The starting design is an antibody Fv directed at an HMA domain-containing protein from Betaproteobacteria.

Target sequence: MPETIFHIPTMRTQDDADAVMFELQDLPCVNQADVHLAEQTAWISHTAMIAPEDLAAALAEAGYEARVQGA

Starting design: VH: EVQLVQSGAEVKKPGESLKISCKGSGYDFTRSRIGWVRQMPGKGLEWMGLIRSGRGTTEYSPSFQGQVTISADKSITTAYLQWSSLKASDTAMYYCARIDNKNAPIYDSWGQGTLVTVSS VL: DIVMTQTPLSSPVTLGQPASISCRSSQSLLTLRGINMLSWLQQRPGQPPRLLIYEASNRASGVPDRFSGSGAGTDFTLKISRVEAEDVGVYYCMQTYDIPATFGGGTKVEIK

The predicted pose of the binder on its target:
Amino acid sequence: MPETIFHIPTMRTQDDADAVMFELQDLPCVNQADVHLAEQTAWISHTAMIAPEDLAAALAEAGYEARVQGA
Amino acid sequence: EVQLVQSGAEVKKPGESLKISCKGSGYDFTRSRIGWVRQMPGKGLEWMGLIRSGRGTTEYSPSFQGQVTISADKSITTAYLQWSSLKASDTAMYYCARIDNKNAPIYDSWGQGTLVTVSS
Amino acid sequence: DIVMTQTPLSSPVTLGQPASISCRSSQSLLTLRGINMLSWLQQRPGQPPRLLIYEASNRASGVPDRFSGSGAGTDFTLKISRVEAEDVGVYYCMQTYDIPATFGGGTKVEIK
Repeated sequence: MPETIFHIPTMRTQDDADAVMFELQDLPCVNQADVHLAEQTAWISHTAMIAPEDLAAALAEAGYEARVQGA
Repeated sequence: EVQLVQSGAEVKKPGESLKISCKGSGYDFTRSRIGWVRQMPGKGLEWMGLIRSGRGTTEYSPSFQGQVTISADKSITTAYLQWSSLKASDTAMYYCARIDNKNAPIYDSWGQGTLVTVSS
Repeated sequence: DIVMTQTPLSSPVTLGQPASISCRSSQSLLTLRGINMLSWLQQRPGQPPRLLIYEASNRASGVPDRFSGSGAGTDFTLKISRVEAEDVGVYYCMQTYDIPATFGGGTKVEIK
């Protein structure tokens, strides 16, 4: 299953982390999300039916800029 | 305490419709998912699908896509499994389970089951 | 779909003796986060399934420490160190790595 890791620099409080978790877990085609406030990262396992860009767009609508974390 | 209470046993004829329910309590219904699992008499467990209780979006096993409808009413913290036209092969025990999203998706609480018998 | 293969199909065990159940997946269940998305369920006669083990090796709340899970990737094992009468039932492995989730065929544990 595809996995995406985002860096979310605007996620700064536990309230932010809870909001990001809620948004991701409730999206169609998302299997699991896990959010790490200290690293400002989110990990998502999802089907290929939702692209990383679609995940990022959903977070942006909730007020959180997300950038794919990677080499 | 997390509890899932399912509707009672059903005896139906082929071609009839049916909607069975799973009422959750003791947790935030809108922040979790409900999965449905079939167990045919004397057989193992089969994953049917799930619903995300917040948005109401669903995922179905390919084997059950188009065969059943999963829905929820968050105002009464209840998930549903529904057939428009039952077949004898739908005779089975049906379980709902809560899927905890804080770890890997884990089915951490199970309903008592609803026995559905479909016979002429 | 990920195929889950359990062995044995039946495990008759003398009371107080160990039982070991194997589960193999058709593909790795290990995520980039290092988590194996594998659970073990117990179904006692006439009862719903009950979560025993999650993430391959973590015991669920209220599960006795005679139950242990091990393994990674594609090969997983559930062990019962000393089988008690209440452990009679069918045990299932379940993967939640992919959608659809899938179960092993089950292993019946019984007292001989």

Residues are numbered sequentially along each chain. The heavy chain covers the target's helix at F22, E23, Q25 and D26, along with the backbone of the following loop, L27 to V30. The light chain lies against target strand residues, including E3, N31, Q32, D34, H36 and W43. All structures and binding changes here are computed predictions, not measurements.

Heavy-chain R55D, in CDR-H2, gives a much poorer predicted binder. The arginine forms salt bridges with target E23 and D26 and rests against D26 and L27, whereas the aspartate variant cannot be placed reliably. A negative charge is probably repelled by this acidic end of the helix.

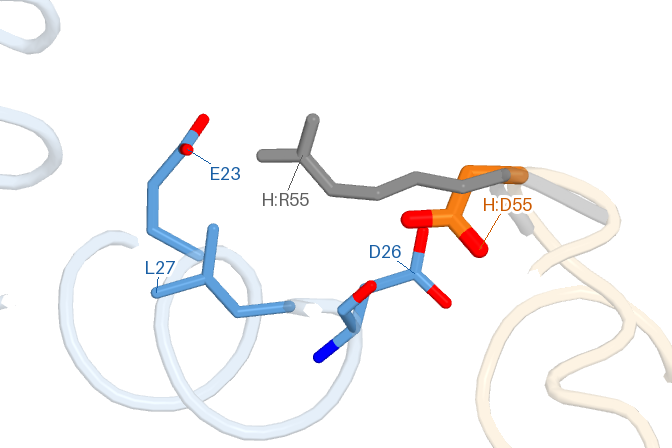
Heavy-chain R55D overlaid on the parent pose, with the old side chain in gray, the new one in orange and target E23, D26 and L27 in blue. These views use one predicted model apiece and draw its polar contacts as dashes; the discussion ignores those that don't recur across predictions.

With heavy-chain R52Y, also in CDR-H2, computed binding goes down sharply. R52 lies along target D26, L27 and P28 and hydrogen-bonds to the backbone of L27 and V30. No dependable pose emerges with tyrosine, whose rigid ring probably cannot reproduce those bonds.

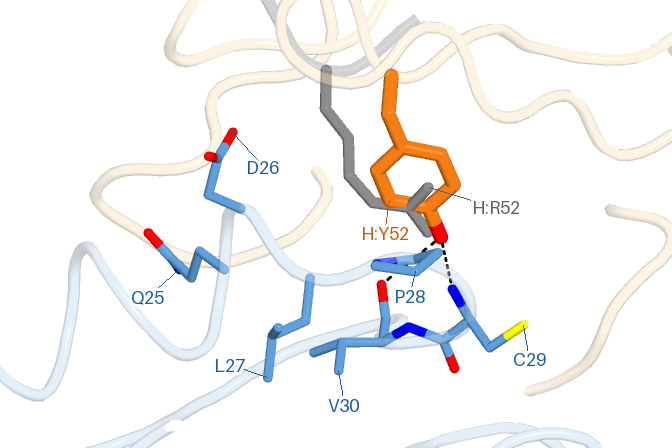
Heavy-chain R52Y beside target residues Q25 to V30.

Heavy-chain R52E is predicted to be strongly deleterious, and its placement is also uncertain. Glutamate cannot donate hydrogen bonds to backbone carbonyls, and it would bring negative charge near target D26. Together, the two substitutions suggest that this site needs arginine's reach and donor groups.

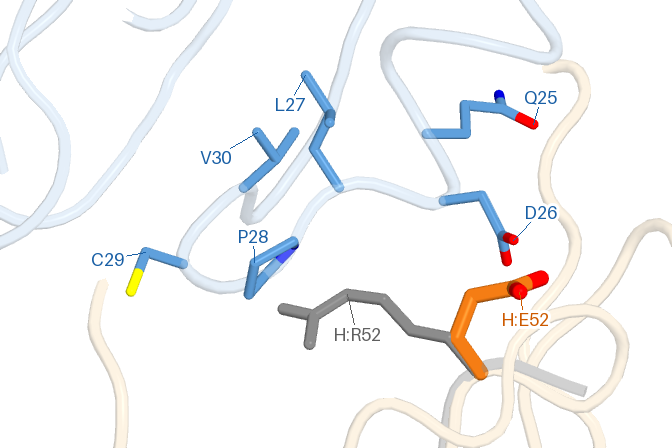
Heavy-chain R52E overlaid on the parent pose, near target Q25 to V30.

The heavy-chain E59W variant is expected to be a far weaker binder. This CDR-H2 glutamate hydrogen-bonds to the backbone of target C29, and with tryptophan the complex has no well-defined arrangement. The indole may be too bulky, and it cannot accept a hydrogen bond as a carboxylate does.

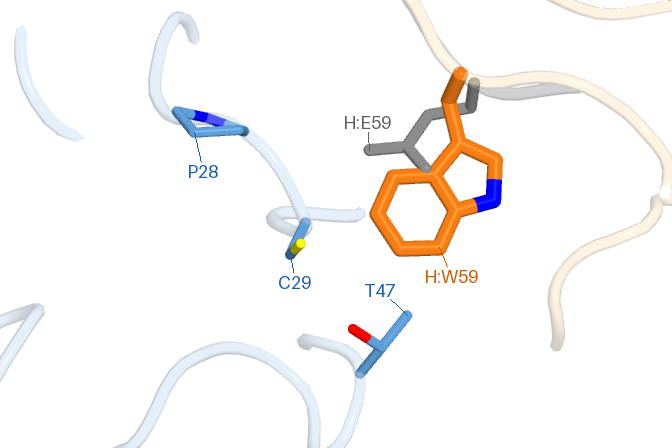
Heavy-chain E59W overlaid on the parent pose, near target P28, C29 and T47.

In CDR-H1, heavy-chain R31N is predicted to be neutral. Asparagine keeps the arginine's contact with target F22 and adds a hydrogen bond to Q25. That bond may do little more than replace one to water. The parent sequence, meaning the best design so far, remains the starting design.

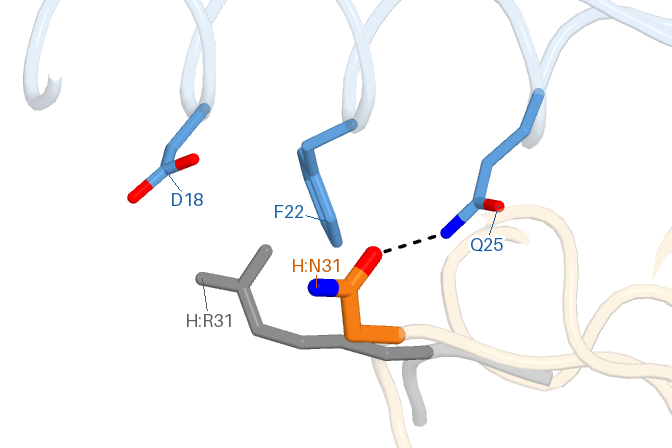
Heavy-chain R31N with target D18, F22 and Q25.

Heavy-chain E59R sends computed binding far down. The glutamate that bonds to the target C29 backbone becomes a positively charged donor, and no reliable pose results. As with tryptophan, the loss of a hydrogen-bond acceptor is a plausible cause, although both replacements are also larger.

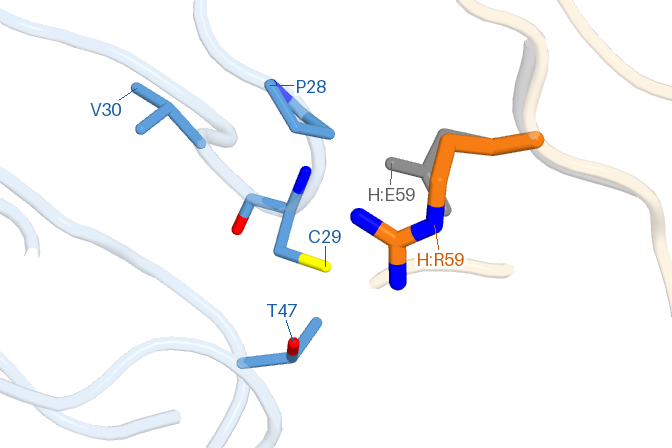
Heavy-chain E59R overlaid on the parent pose, near target P28, C29, V30 and T47.

Heavy-chain P105T, in CDR-H3, makes a better predicted binder. Proline sits against target N31 and Q32, while threonine touches Q32 and hydrogen-bonds to it. The backbone of heavy-chain N103 gives up its own bond to Q32, so the gain may reflect a better-placed bond or relief from proline's constraint on the loop. T105 enters the parent sequence.

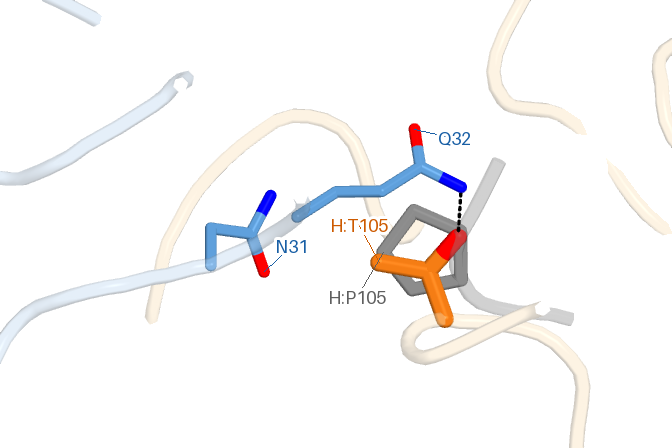
Heavy-chain P105T with target N31 and Q32.

Computed binding drops steeply with heavy-chain R33H, in CDR-H1. The arginine hydrogen-bonds to the target backbone at Q25, V30 and N31. Histidine contacts Q25 and keeps that bond, but appears too short to reach the others. A salt bridge gained between light-chain R33 and target D34 does not compensate.

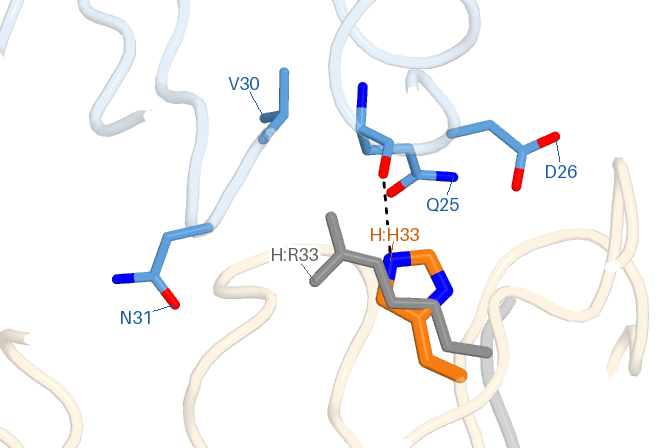
Heavy-chain R33H with target Q25, D26, V30 and N31.

Heavy-chain R31L leaves computed binding about the same. Leucine leans on target F22 just as arginine and asparagine do, which suggests that this contact tolerates quite different side chains. The parent sequence keeps R31.

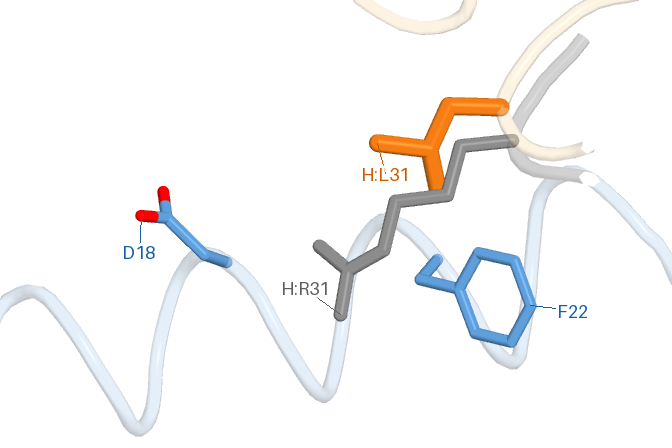
Heavy-chain R31L with target D18 and F22.

The heavy-chain R55H substitution is predicted to be neutral and is not carried forward. Histidine loses the salt bridges to target E23 and D26 and the contact with L27, but still touches D26 and bonds to it through both backbone and side chain. Elsewhere, light-chain R33 gains a salt bridge with target D34, and light-chain Y97 meets target M1. These gains may offset the losses, but the contrast with aspartate suggests that avoiding negative charge matters more here than keeping positive charge.

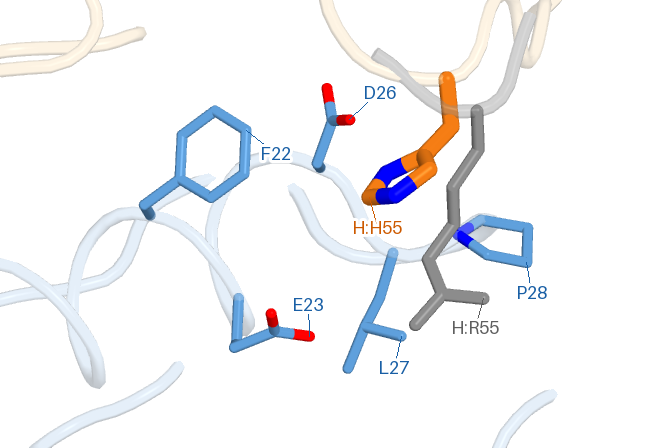
Heavy-chain R55H with target F22, E23, D26, L27 and P28.

Light-chain Y97L, in CDR-L3, yields a poorer predicted binder. Both residues make the same hydrogen bond from their backbone to target N31, so the contacts do not explain the difference.

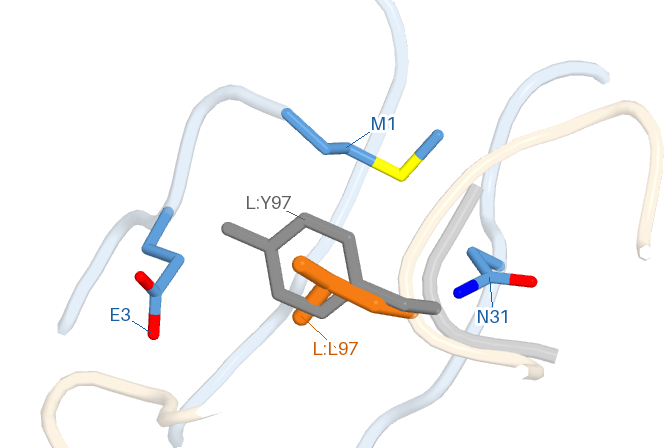
Light-chain Y97L with target M1, E3 and N31.

Heavy-chain R33N is predicted to be highly deleterious. In place of arginine's bonds to the backbone of target Q25, V30 and N31, asparagine only grazes Q25. Heavy-chain R55 also loses contact with target L27, and heavy-chain N101 loses its backbone bond to Q25. The arginine may therefore help seat the neighboring loops.

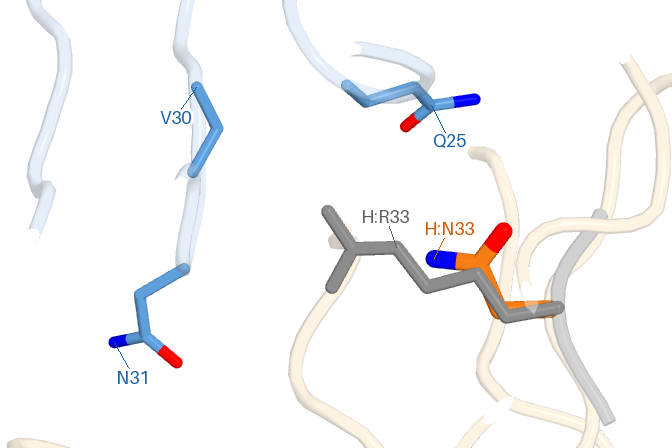
Heavy-chain R33N with target Q25, V30 and N31.

With light-chain R33I, in CDR-L1, computed binding goes up. In the parent sequence, this arginine hydrogen-bonds to target H36 and lies against H36 and W43. Isoleucine gives up H36 and nestles against D34 and W43. A compact hydrophobic side chain seems to suit the surface beside the tryptophan better than a long, charged one. Light-chain I33 joins heavy-chain T105 in the parent sequence.

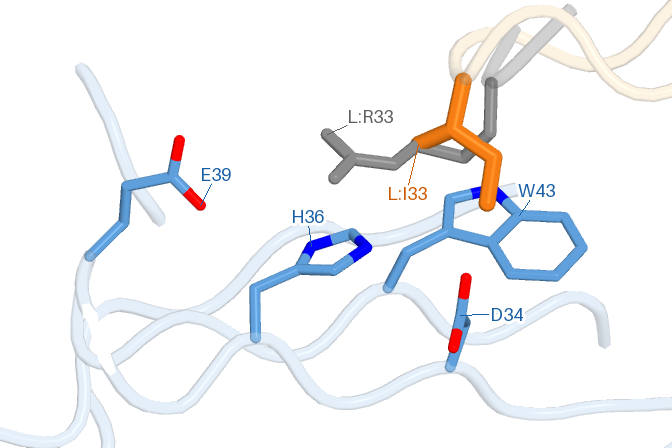
Light-chain R33I with target D34, H36, E39 and W43.

On the other chain, heavy-chain R33I is expected to give a much weaker binder. The arginine now bonds to the side chain of target Q25 as well as the backbone of Q25, V30 and N31, and without it no trustworthy pose is found. Isoleucine is short and has no side-chain donor, consistent with a need for both length and hydrogen bonding.

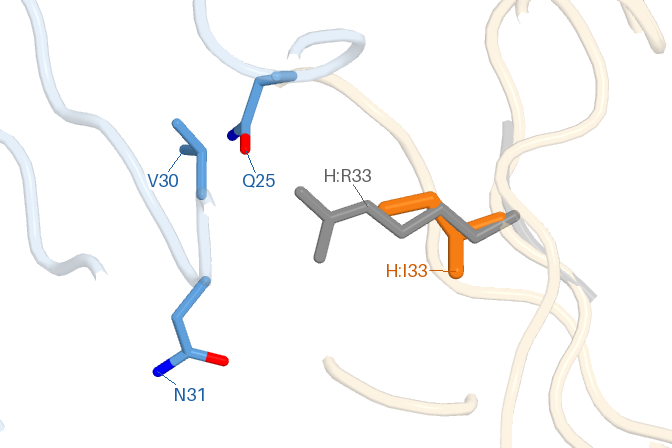
Heavy-chain R33I overlaid on the parent pose, near target Q25, V30 and N31.

Heavy-chain N101F, in CDR-H3, is predicted to be beneficial. The asparagine touches target F22 and Q25 and bonds to Q25 through its own backbone. Phenylalanine preserves all of this and extends the packing to D26, while heavy-chain A104 gains a contact with target Q32. The larger ring probably covers the helix face more fully, and the substitution is kept.

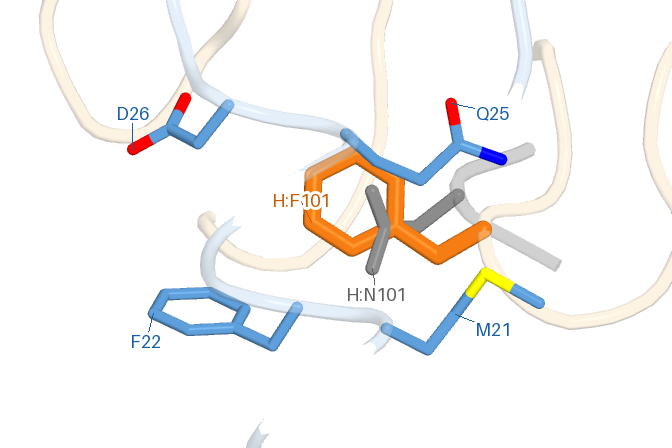
Heavy-chain N101F with target M21, F22, Q25 and D26.

The best design overall carries heavy-chain P105T and N101F together with light-chain R33I, and it is a far better predicted binder than the starting design.

Final design: VH: EVQLVQSGAEVKKPGESLKISCKGSGYDFTRSRIGWVRQMPGKGLEWMGLIRSGRGTTEYSPSFQGQVTISADKSITTAYLQWSSLKASDTAMYYCARIDFKNATIYDSWGQGTLVTVSS VL: DIVMTQTPLSSPVTLGQPASISCRSSQSLLTLIGINMLSWLQQRPGQPPRLLIYEASNRASGVPDRFSGSGAGTDFTLKISRVEAEDVGVYYCMQTYDIPATFGGGTKVEIK

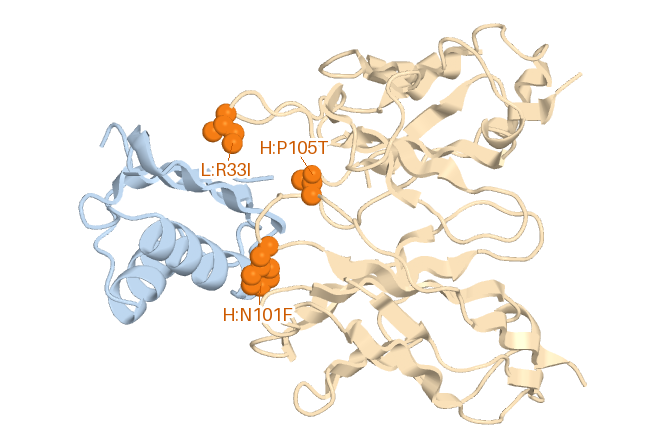
The final complex, with the target in pale blue, the binder in pale orange and the side chains that differ from the start as orange spheres.

Against this target, the predictions favor above all a binder that hydrogen-bonds to the backbone between Q25 and N31. Heavy-chain R33 and R52 supply long donor side chains, and heavy-chain E59 supplies an acceptor. Every replacement tried at these positions lowers computed binding greatly. Near target E23 and D26, heavy-chain position 55 accepts arginine or histidine, but an acidic residue is best avoided.

Around this polar core, the predictions favor close packing: an aromatic ring at heavy-chain 101 against target F22, Q25 and D26, and a compact hydrophobic side chain at light-chain 33 against target W43. They also prefer threonine to proline at heavy-chain 105, which in the final complex still touches target Q32 but no longer hydrogen-bonds to it. Light-chain 97 does better as tyrosine than as leucine, while heavy-chain 31, beside target F22, tolerates charged, polar and hydrophobic side chains alike.